Target, an NlpC/P60 family protein from bacteria (possibly a single domain of it): MNHIRVRRRQVKNRFHFSFILLLACSACAIMTEPQARNVLRRQIVGLAQNLAGIPYVYGGSDIDGFDCSGLVFYVYDCFGIRLPRSAREQAQIKSAIKLKFAAPGDILVFKLKKIWHSAIYIGKNRFVHAPNAEGWVRFETLNEYWRSHLHTVVAVLPSGR

Starting nanobody (VHH), with both chains numbered sequentially rather than by an antibody scheme: QVQLVESGGGLVQAGGSLRLSCAASRRTSNILNMAWFRQAPGKEREFVAKILWIEGATTYGDSVKGRFTISRDKGKNTVYLQMDSLKPEDTAVYYCAAFYVSDSSGYGGASEYWGQGTQVTVSS

Computed backbone of the complex, before any changes:
């Protein structure tokens, strides 16, 4: 994953060659629009989970370290979706939905007293985030504490099941 | 469940070297990455190094870059930390962590597991 990021332009060429092997499978089965949307969500969640353990760094938005919204920004940017950099701005994206409709890959934005905090929902009532200055990218259960601070669920990915 | 067993800690003089090992108790293709963290008395747990299990890509904390090397042996489900040019500031309990997906869907099944820790003491 990190090699793909560092070699973004070469990733395009390497994706082309790697996708020839995957496209051999995909060319035999043309994906419908819902199947393509499911693949994108799986890729976003997969990347977000694979970043677990990378340290929190205030202002960070790359594999050397992330802050909360920097993680969300980085993951989405890897798939060509440019989000606002701050968690507060991410909460203002005009695509809010109710929690019960959240799907894997959607963005959770919390308000923790005076701190805006964002995360990536990974399904099954869990999310991945870069929590604070002494932490690292980690998995969390969307428990009563986190739900009570949930401000917005942001759905910028195509609807898919 | 995954159990992680660290070994290789001990007492060493400044400038010396140690090699830590961490073996995962079960074979699994579900490992996403493995990492080392450390915690000195009275301080928060600090990231040391991480290795992506399949690709082998590594990431290091700033305080250990150039001195520590993480590696893995996928056949033994083992991660290593080679620690060179050790300083008294490296004194800590070193913890192994594994991050993995517990089911085939990949959704919501991601988990982190921690070892019991191994003490490293660097004397001046």
């Amino acid at each position: 994953m990190n090699h793909i990021r560092v070699r973004r332009r070469q990733v395009k060429n390497r994706f082309h060659f790697s996708f020839i092997l995957l496209l051999a499978c995909s060319a035999c089965a043309i994906m419908t629009e819902p199947q393509a949307r499911n693949v994108l969500r799986r890729q976003i969640v997969g990347l977000a989970q694979n970043l677990a353990g990378i340290p929190y760094v205030y202002g960070g938005s790359d594999i050397d370290g992330f802050d909360c919204s920097g993680l969300v920004f980085y993951v989405y940017d890897c798939f060509g979706i440019r989000l606002p950099r701050s968690a507060r701005e991410q909460a203002q994206i005009k695509s809010a939905i109710k929690l019960k409709f959240a799907a894997p890959g959607d963005i959770l934005v919390f308000k923790l007293k005076k701190i805006w905090h964002s995360a990536i929902y990974i399904g099954k009532n869990r999310f991945v985030h870069a929590p604070n200055a002494e932490g690292w990218v980690r998995f969390e259960t969307l428990n009563e504490y986190w739900r009570s601070h949930l401000h917005t669920v942001v759905a910028v990915l195509p609807s898919g099941r | 469940q995954v159990q992680l067993v660290e070994s290789g800690g001990g007492l060493v003089q400044a400038g010396g070297s140690l090699r830590l090992s961490c073996a995962a108790s079960r074979r699994t293709s579900n490992i996403l990455n493995m990492a080392w963290f450390r915690q000195a008395p009275g301080k928060e747990r600090e990231f040391v190094a991480k290795i992506l299990w399949i690709e082998g890509a590594t990431t290091y904390g700033d305080s250990v870059k150039g001195r520590f090397t993480i590696s893995r042996d996928k056949g033994k489900n083992t991660v290593y930390l080679q620690m060179d040019s050790l300083k008294p500031e490296d004194t800590a309990v070193y913890y192994c962590a594994a991050f993995y997906v517990s089911d085939s869907s990949g959704y919501g099944g991601a988990s982190e597991y921690w070892g019991q820790g191994t003490q490293v003491t660097v004397s001046s």

All structures and effects on binding described here were computed, not measured.

## Step 1: Positions 106, 107 and 108

Gly106Val/Tyr107Leu/Gly108Arg weakened the modelled interaction relative to the starting design, the first parent. In the parent, this CDR3 stretch made backbone hydrogen bonds to target Gln49, Ile122, Lys124 and Arg126, while Tyr107 lay against target Arg42, Val45 and Pro104. The variant had no reliable pose and was dropped. Replacing glycines may have restricted the loop, but the ring was lost at the same time.

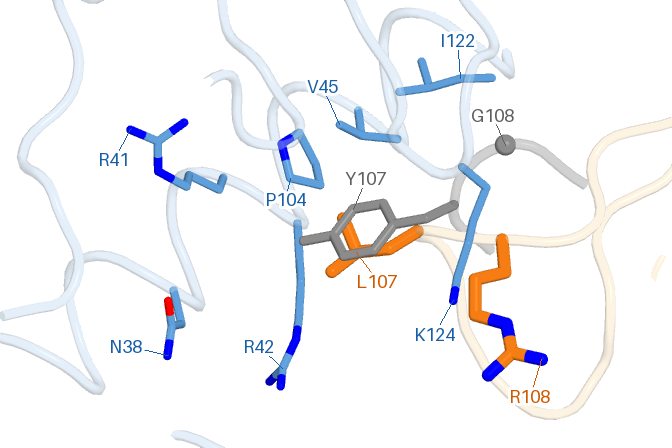
Tyr107Leu and Gly108Arg near target Arg42, Val45, Pro104, Ile122 and Lys124, with old side chains in gray, new ones in orange and target residues in blue. In every panel, a dashed line is a polar contact in that particular model; the text counts only contacts that most of the models share.

## Step 2: Positions 52, 107 and 111

The Leu52Gln/Tyr107Thr/Ser111Leu variant was predicted to bind worse and could not be placed with confidence. In the parent, CDR2 Leu52 only grazed target Asn50, and CDR3 Ser111 only grazed target Arg126 and Phe139. The more substantial contacts of Tyr107 made its replacement a plausible cause, though not an isolated one.

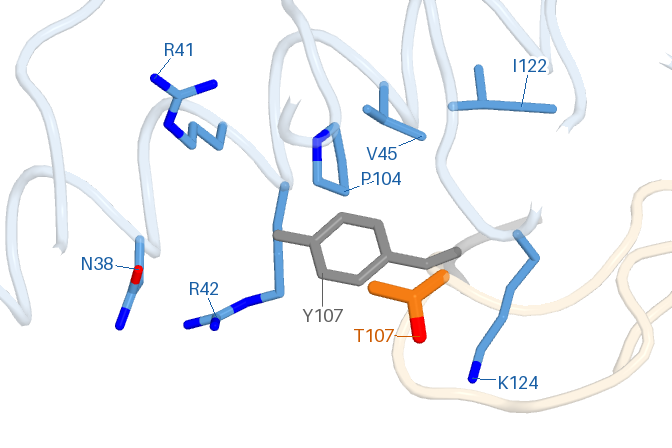
Tyr107Thr with target Arg42, Val45, Pro104, Ile122 and Lys124.

## Step 3: Position 107

With Tyr107Ala alone, the modelled interaction became weaker, and no dependable pose was found. Alanine leaves only a methyl group where the ring had met target Arg42, Val45 and Pro104. The starting pose therefore appeared to rely on this side chain, and the parent kept it.

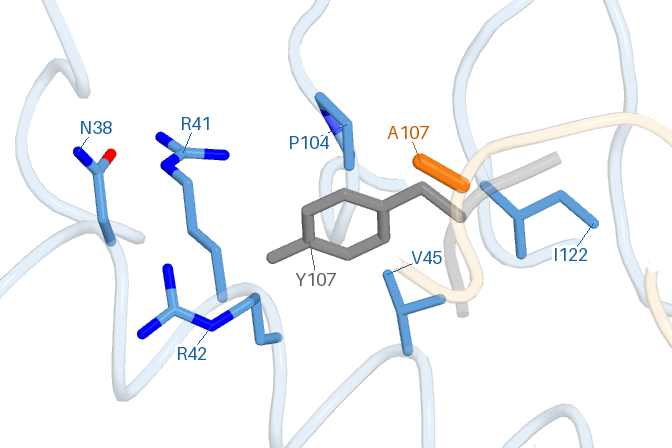
Tyr107Ala beside target Arg42, Val45, Pro104 and Ile122.

## Step 4: Positions 99, 108 and 109

Phe99Ser/Gly108Ser/Gly109Asn was predicted to bind worse than the parent, and its placement was uncertain. Phe99, in CDR3, had covered target Ala52, Gly53 and Phe139, a nonpolar surface poorly suited to serine. Gly108 had made backbone hydrogen bonds to target Ile122 and Arg126, whereas Gly109 was in marginal contact with target Lys124 and Arg126. Lost packing or a less flexible loop could each have contributed.

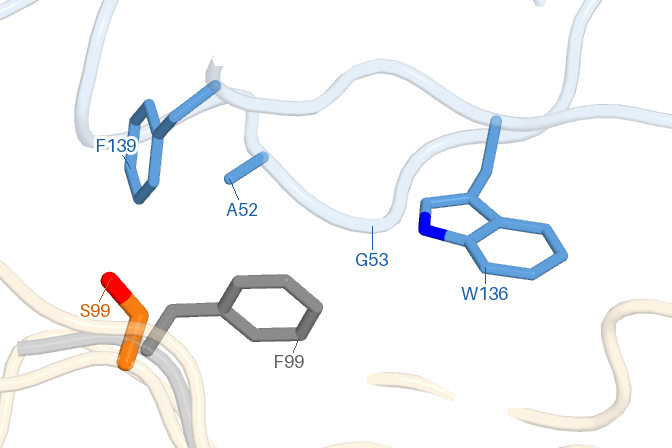
Phe99Ser, laid onto the parent's pose, with target Ala52, Gly53, Trp136 and Phe139.

## Step 5: Positions 57, 107 and 112

Ala57Tyr/Tyr107Phe/Glu112Ala gave a weaker modelled interaction, without a well-defined pose, and was discarded. Ala57, in CDR2, had made no persistent contact, and phenylalanine preserved the ring at 107 while removing its hydroxyl. Alanine at CDR3 position 112, however, could not maintain the salt bridge to target Arg138, a reasonable but unproven explanation.

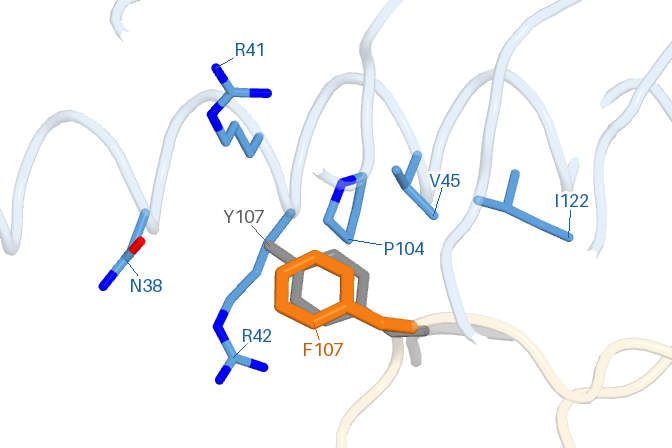
Tyr107Phe near target Arg42, Val45, Pro104 and Ile122.

## Step 6: Positions 52, 100 and 102

Leu52Asn/Tyr100Asp/Ser102Pro strengthened the modelled interaction, and the variant became the parent. Where leucine had scarcely reached target Asn50, the new Asn52 hydrogen-bonded to it, as suits a pair of amides. CDR3 positions 100 and 102 had no stable contact before or after, although they may have shaped the loop.

Elsewhere in the binder, the Gly109 backbone gained a hydrogen bond to target Gln49, while Ala110 stopped packing against that residue. Glu112 gained a hydrogen bond to target Trp136 and packing against target Arg138. The benefit could not be assigned to any one mutation.

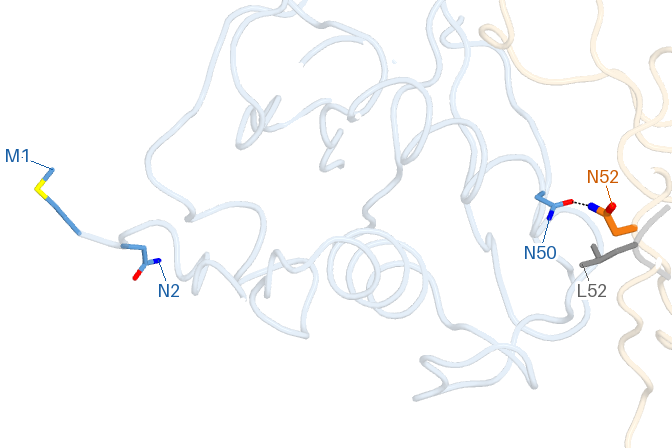
Leu52Asn with target Asn50, Met1 and Asn2.

## Step 7: Position 106

Gly106Thr was predicted to bind better and was carried forward. The glycine backbone had hydrogen-bonded to target Gln49; threonine instead rested against target Lys124, and binder Gly109 also lost its bond to Gln49. Packing against the lysine, or the reduced flexibility of a β-branched residue, may have outweighed these losses.

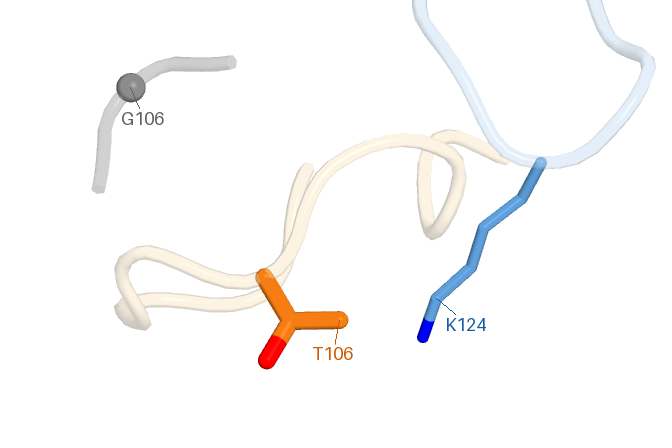
Gly106Thr beside target Lys124, with the previous binder laid onto the new pose.

## Step 8: Positions 50, 99 and 101

The modelled interaction became much weaker with Lys50Ser/Phe99Tyr/Val101Tyr, and no credible pose emerged. In the parent, CDR2 Lys50 lay along target Ala52, Gly53 and Ile54. In CDR3, Phe99 contacted target Ala52, Gly53, Trp136 and Phe139, and Val101 met target Gln49. Serine lacks the reach of lysine, and the tyrosines may have crowded a closely fitted surface, but these effects were not separated.

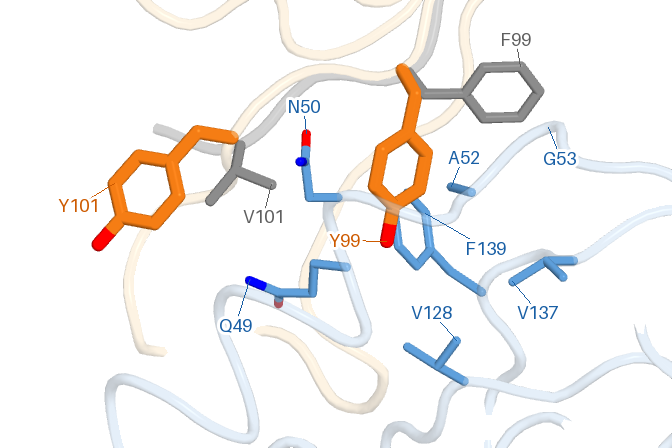
Phe99Tyr and Val101Tyr, laid onto the parent's pose, with target Gln49, Ala52, Gly53 and Phe139.

## Step 9: Positions 32, 99 and 107

Leu32Val/Phe99Leu/Tyr107His was predicted to bind far worse, and the binder could not be positioned reliably. Each mutation shrank a packing side chain: CDR1 Leu32 against target Gln49, Phe99 against the patch around target Gly53 and Phe139, and Tyr107 against target Arg42, Val45 and Pro104. The combined loss of nonpolar surface may have been responsible.

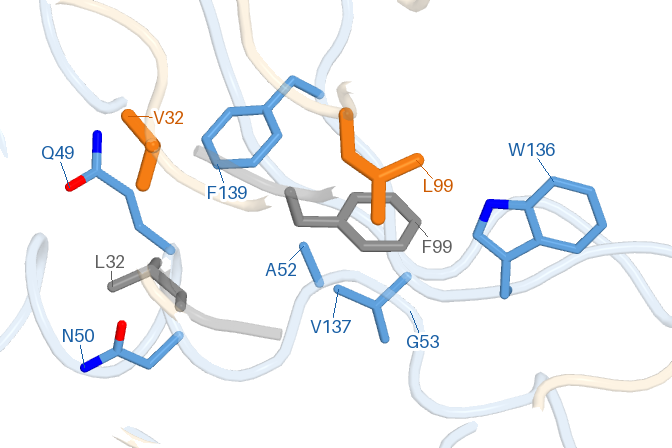
Phe99Leu and Leu32Val with target Gln49, Ala52, Gly53, Trp136 and Phe139.

## Step 10: Positions 33, 52 and 106

Asn33Tyr/Asn52Leu/Thr106Gly greatly weakened the modelled interaction and left the pose unresolved. The reversions at 52 and 106 removed the groups that had hydrogen-bonded to target Asn50 and packed against target Lys124. In CDR1, a bulky ring replaced Asn33, which had hydrogen-bonded to the backbone of target Asn50 and Ala52 and so probably sat in limited space. The parent was retained.

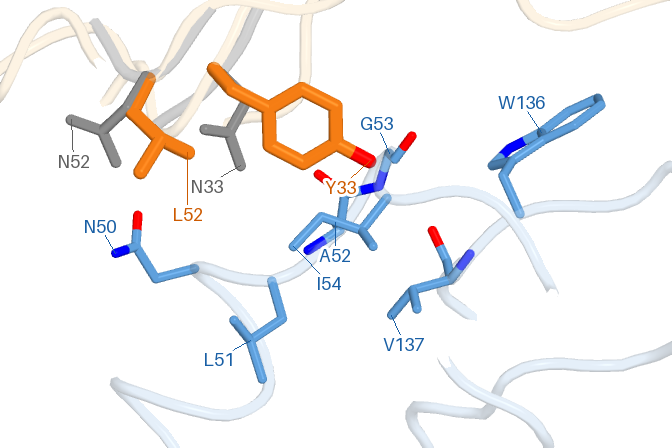
Asn33Tyr and Asn52Leu, laid onto the parent's pose, near target Asn50, Leu51, Ala52 and Gly53.

## Step 11: Position 33

On its own, Asn33Val was predicted to bind worse and was not kept. Valine packed against target Asn50 but could not reproduce the side-chain hydrogen bonds to the target backbone. Binder Lys50 gained a bond to the backbone of target Asn50, and binder Pro102 reached target Arg126. These gains apparently did not offset the further loss of the Asn52 hydrogen bond to target Asn50, Phe99 packing on target Phe139 and Tyr107 packing on target Arg42.

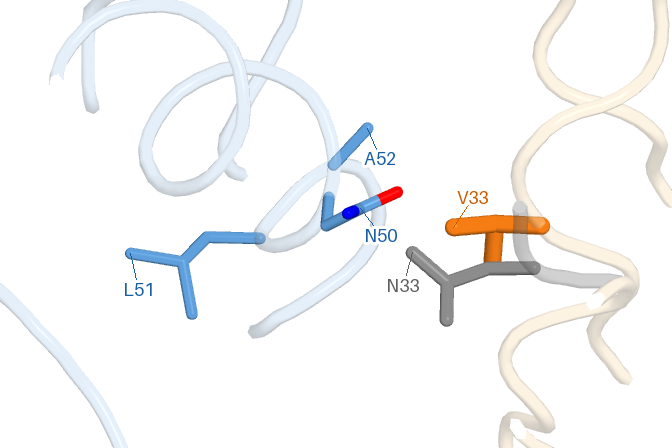
Asn33Val with target Asn50, Leu51 and Ala52.

## Step 12: Position 32

A weaker modelled interaction followed Leu32Ala, so the parent was unchanged. Leucine had packed against target Gln49, whereas alanine only brushed target Asn50. Binder Phe99 also lost contact with target Phe139, suggesting that a larger side chain at 32 helped to seat the neighbouring CDR3.

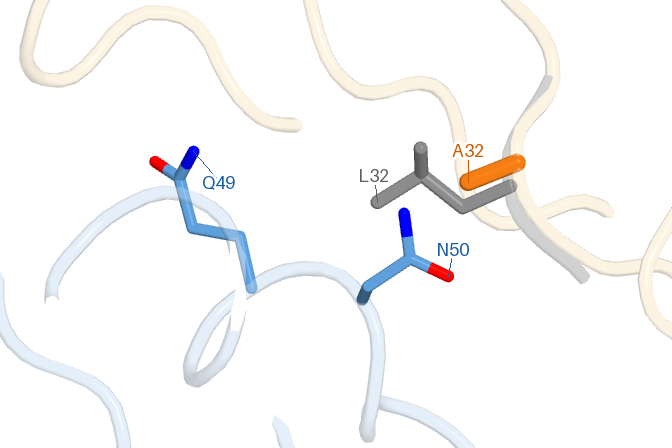
Leu32Ala beside target Gln49 and Asn50.

## Step 13: Positions 32, 33 and 107

The Leu32Ile/Asn33Val/Tyr107Glu variant was predicted to bind better and became the parent. Its pose shifted. Ile32 kept the contact with target Gln49 and also reached target Phe139, while Val33 packed against target Asn50 and Ala52 in place of hydrogen bonding. Binder Lys50 gained a hydrogen bond to the backbone of target Asn50 and exchanged packing on target Gly53 for Leu51. Binder Asn52 added packing against target Asn50.

Glu107 gave up the tyrosine's contacts with target Arg42, Val45 and Pro104 and only skimmed target Arg126. The backbone hydrogen bonds from binder Gly108 and Ala110 to target Ile122 and Arg126 disappeared too. Since Asn33Val alone and earlier replacements of Tyr107 had been unfavorable, the gain probably depended on the combination, with the new pose relying more on CDR1 and CDR2.

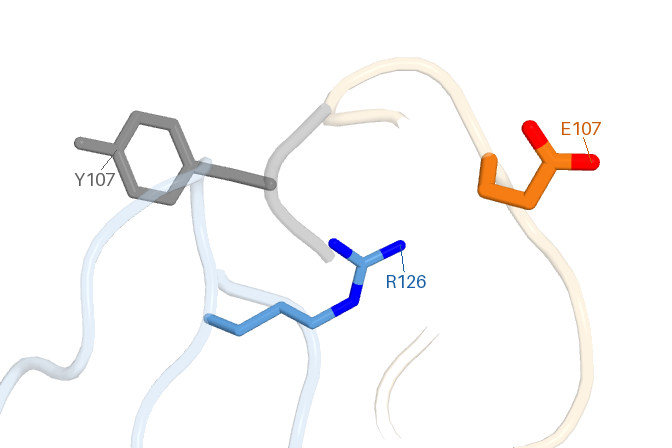
Tyr107Glu near target Arg126, with the previous binder laid onto the new pose.

## Step 14: Positions 50, 101 and 105

Lys50Ile/Val101Leu/Ser105Glu made the modelled interaction far weaker, with no trustworthy pose. Lys50 had hydrogen-bonded to the backbone of target Asn50 while lying against target Leu51 and Ile54; isoleucine could offer packing but no side-chain donor. Val101 had contacted target Phe139, and CDR3 Ser105 had no consistent partner. Loss of the lysine was a plausible cause, although it was never tested alone.

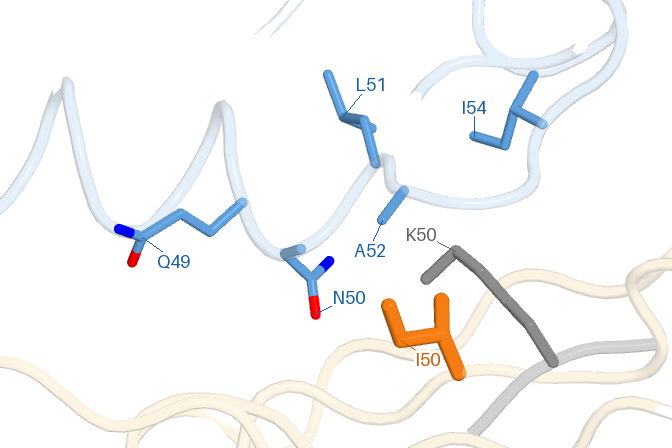
Lys50Ile with target Asn50, Leu51, Ala52 and Ile54.

## Step 15: Positions 33, 105 and 107

Val33Ile/Ser105Trp/Glu107Tyr was predicted to bind much worse, and its position on the target was uncertain. Isoleucine enlarged a side chain already fitted against target Asn50 and Ala52. The aromatic residues replaced Ser105, which lacked a lasting contact, and Glu107, which lay only loosely near target Arg126. Restoring tyrosine thus did not compensate for the accompanying mutations, and may itself have suited the shifted pose poorly.

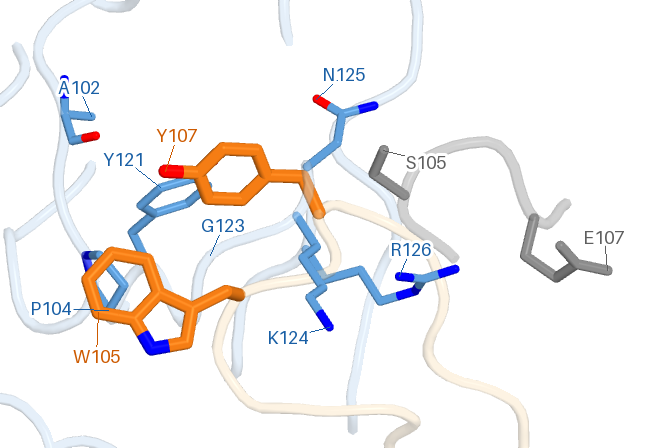
Glu107Tyr and Ser105Trp, laid onto the parent's pose, near target Pro104, Tyr121, Lys124 and Arg126.

## Step 16: Position 33

Val33Leu sharply weakened the modelled interaction, and no convincing pose remained. Leucine is one carbon larger than valine and branches farther from the backbone, so it may not have fitted against target Asn50 and Ala52. A size limit would also be consistent with the variants carrying isoleucine or tyrosine here.

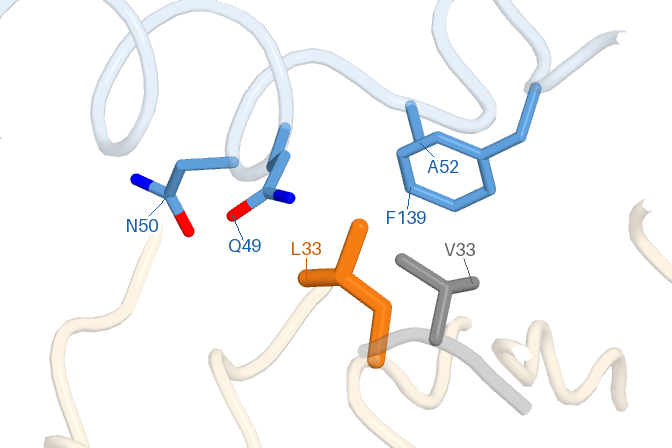
Val33Leu with target Gln49, Asn50, Ala52 and Phe139.

## Final design and predicted preferences

The best design came from step 13 and carried Leu32Ile/Asn33Val/Leu52Asn/Tyr100Asp/Ser102Pro/Gly106Thr/Tyr107Glu. It was predicted to bind far better than the starting nanobody, although its interface was modelled with only moderate confidence.

Final sequence: QVQLVESGGGLVQAGGSLRLSCAASRRTSNIIVMAWFRQAPGKEREFVAKINWIEGATTYGDSVKGRFTISRDKGKNTVYLQMDSLKPEDTAVYYCAAFDVPDSSTEGGASEYWGQGTQVTVSS

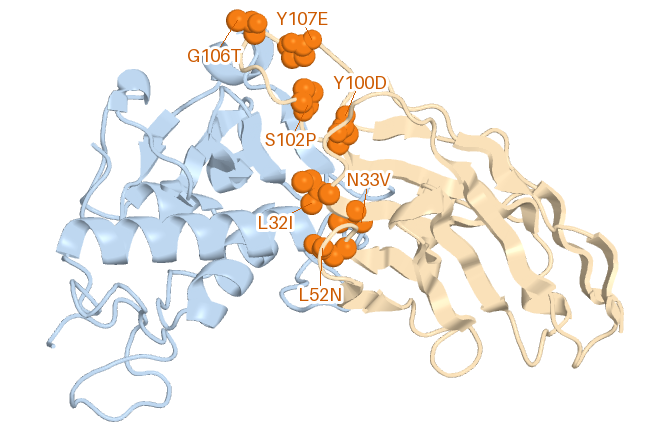
The whole final complex, with the target in pale blue, the binder in pale orange and side chains that differ from the start as orange spheres.

The predictions favored a binder fitted closely to the target's helix end and loop from Gln49 to Pro55, and to its Trp136, Arg138 and Phe139. On the binder, this meant a sizeable aliphatic residue at 32 against target Gln49 and Phe139, and a compact one at 33, where valine was favored only together with Ile32 and Glu107. Binder Lys50 and Asn52 supplied hydrogen bonds to target Asn50, and the lysine also packed against target Leu51 and Ile54.

Binder Phe99 covered target Ala52, Gly53, Trp136 and Phe139, with Val101 adding to the Phe139 contact and Pro102 resting on target Arg126. The acidic Glu112 paired with target Arg138 and hydrogen-bonded to target Trp136. Framework positions were not varied, but Phe37, Phe47 and Trp114 provided aromatic packing around target Gly53, Pro55 and Trp136, and Lys65 formed a salt bridge with target Asp64.

The predictions disfavored trimming binder position 32 to alanine or enlarging 33 beyond valine. Every variant that replaced Lys50, Phe99 or Glu112 also fared worse, though always with other mutations present. Preferences at 106 and 107 appeared to depend on the pose: threonine had helped and tyrosine had mattered earlier, yet neither position made a firm contact in the final model.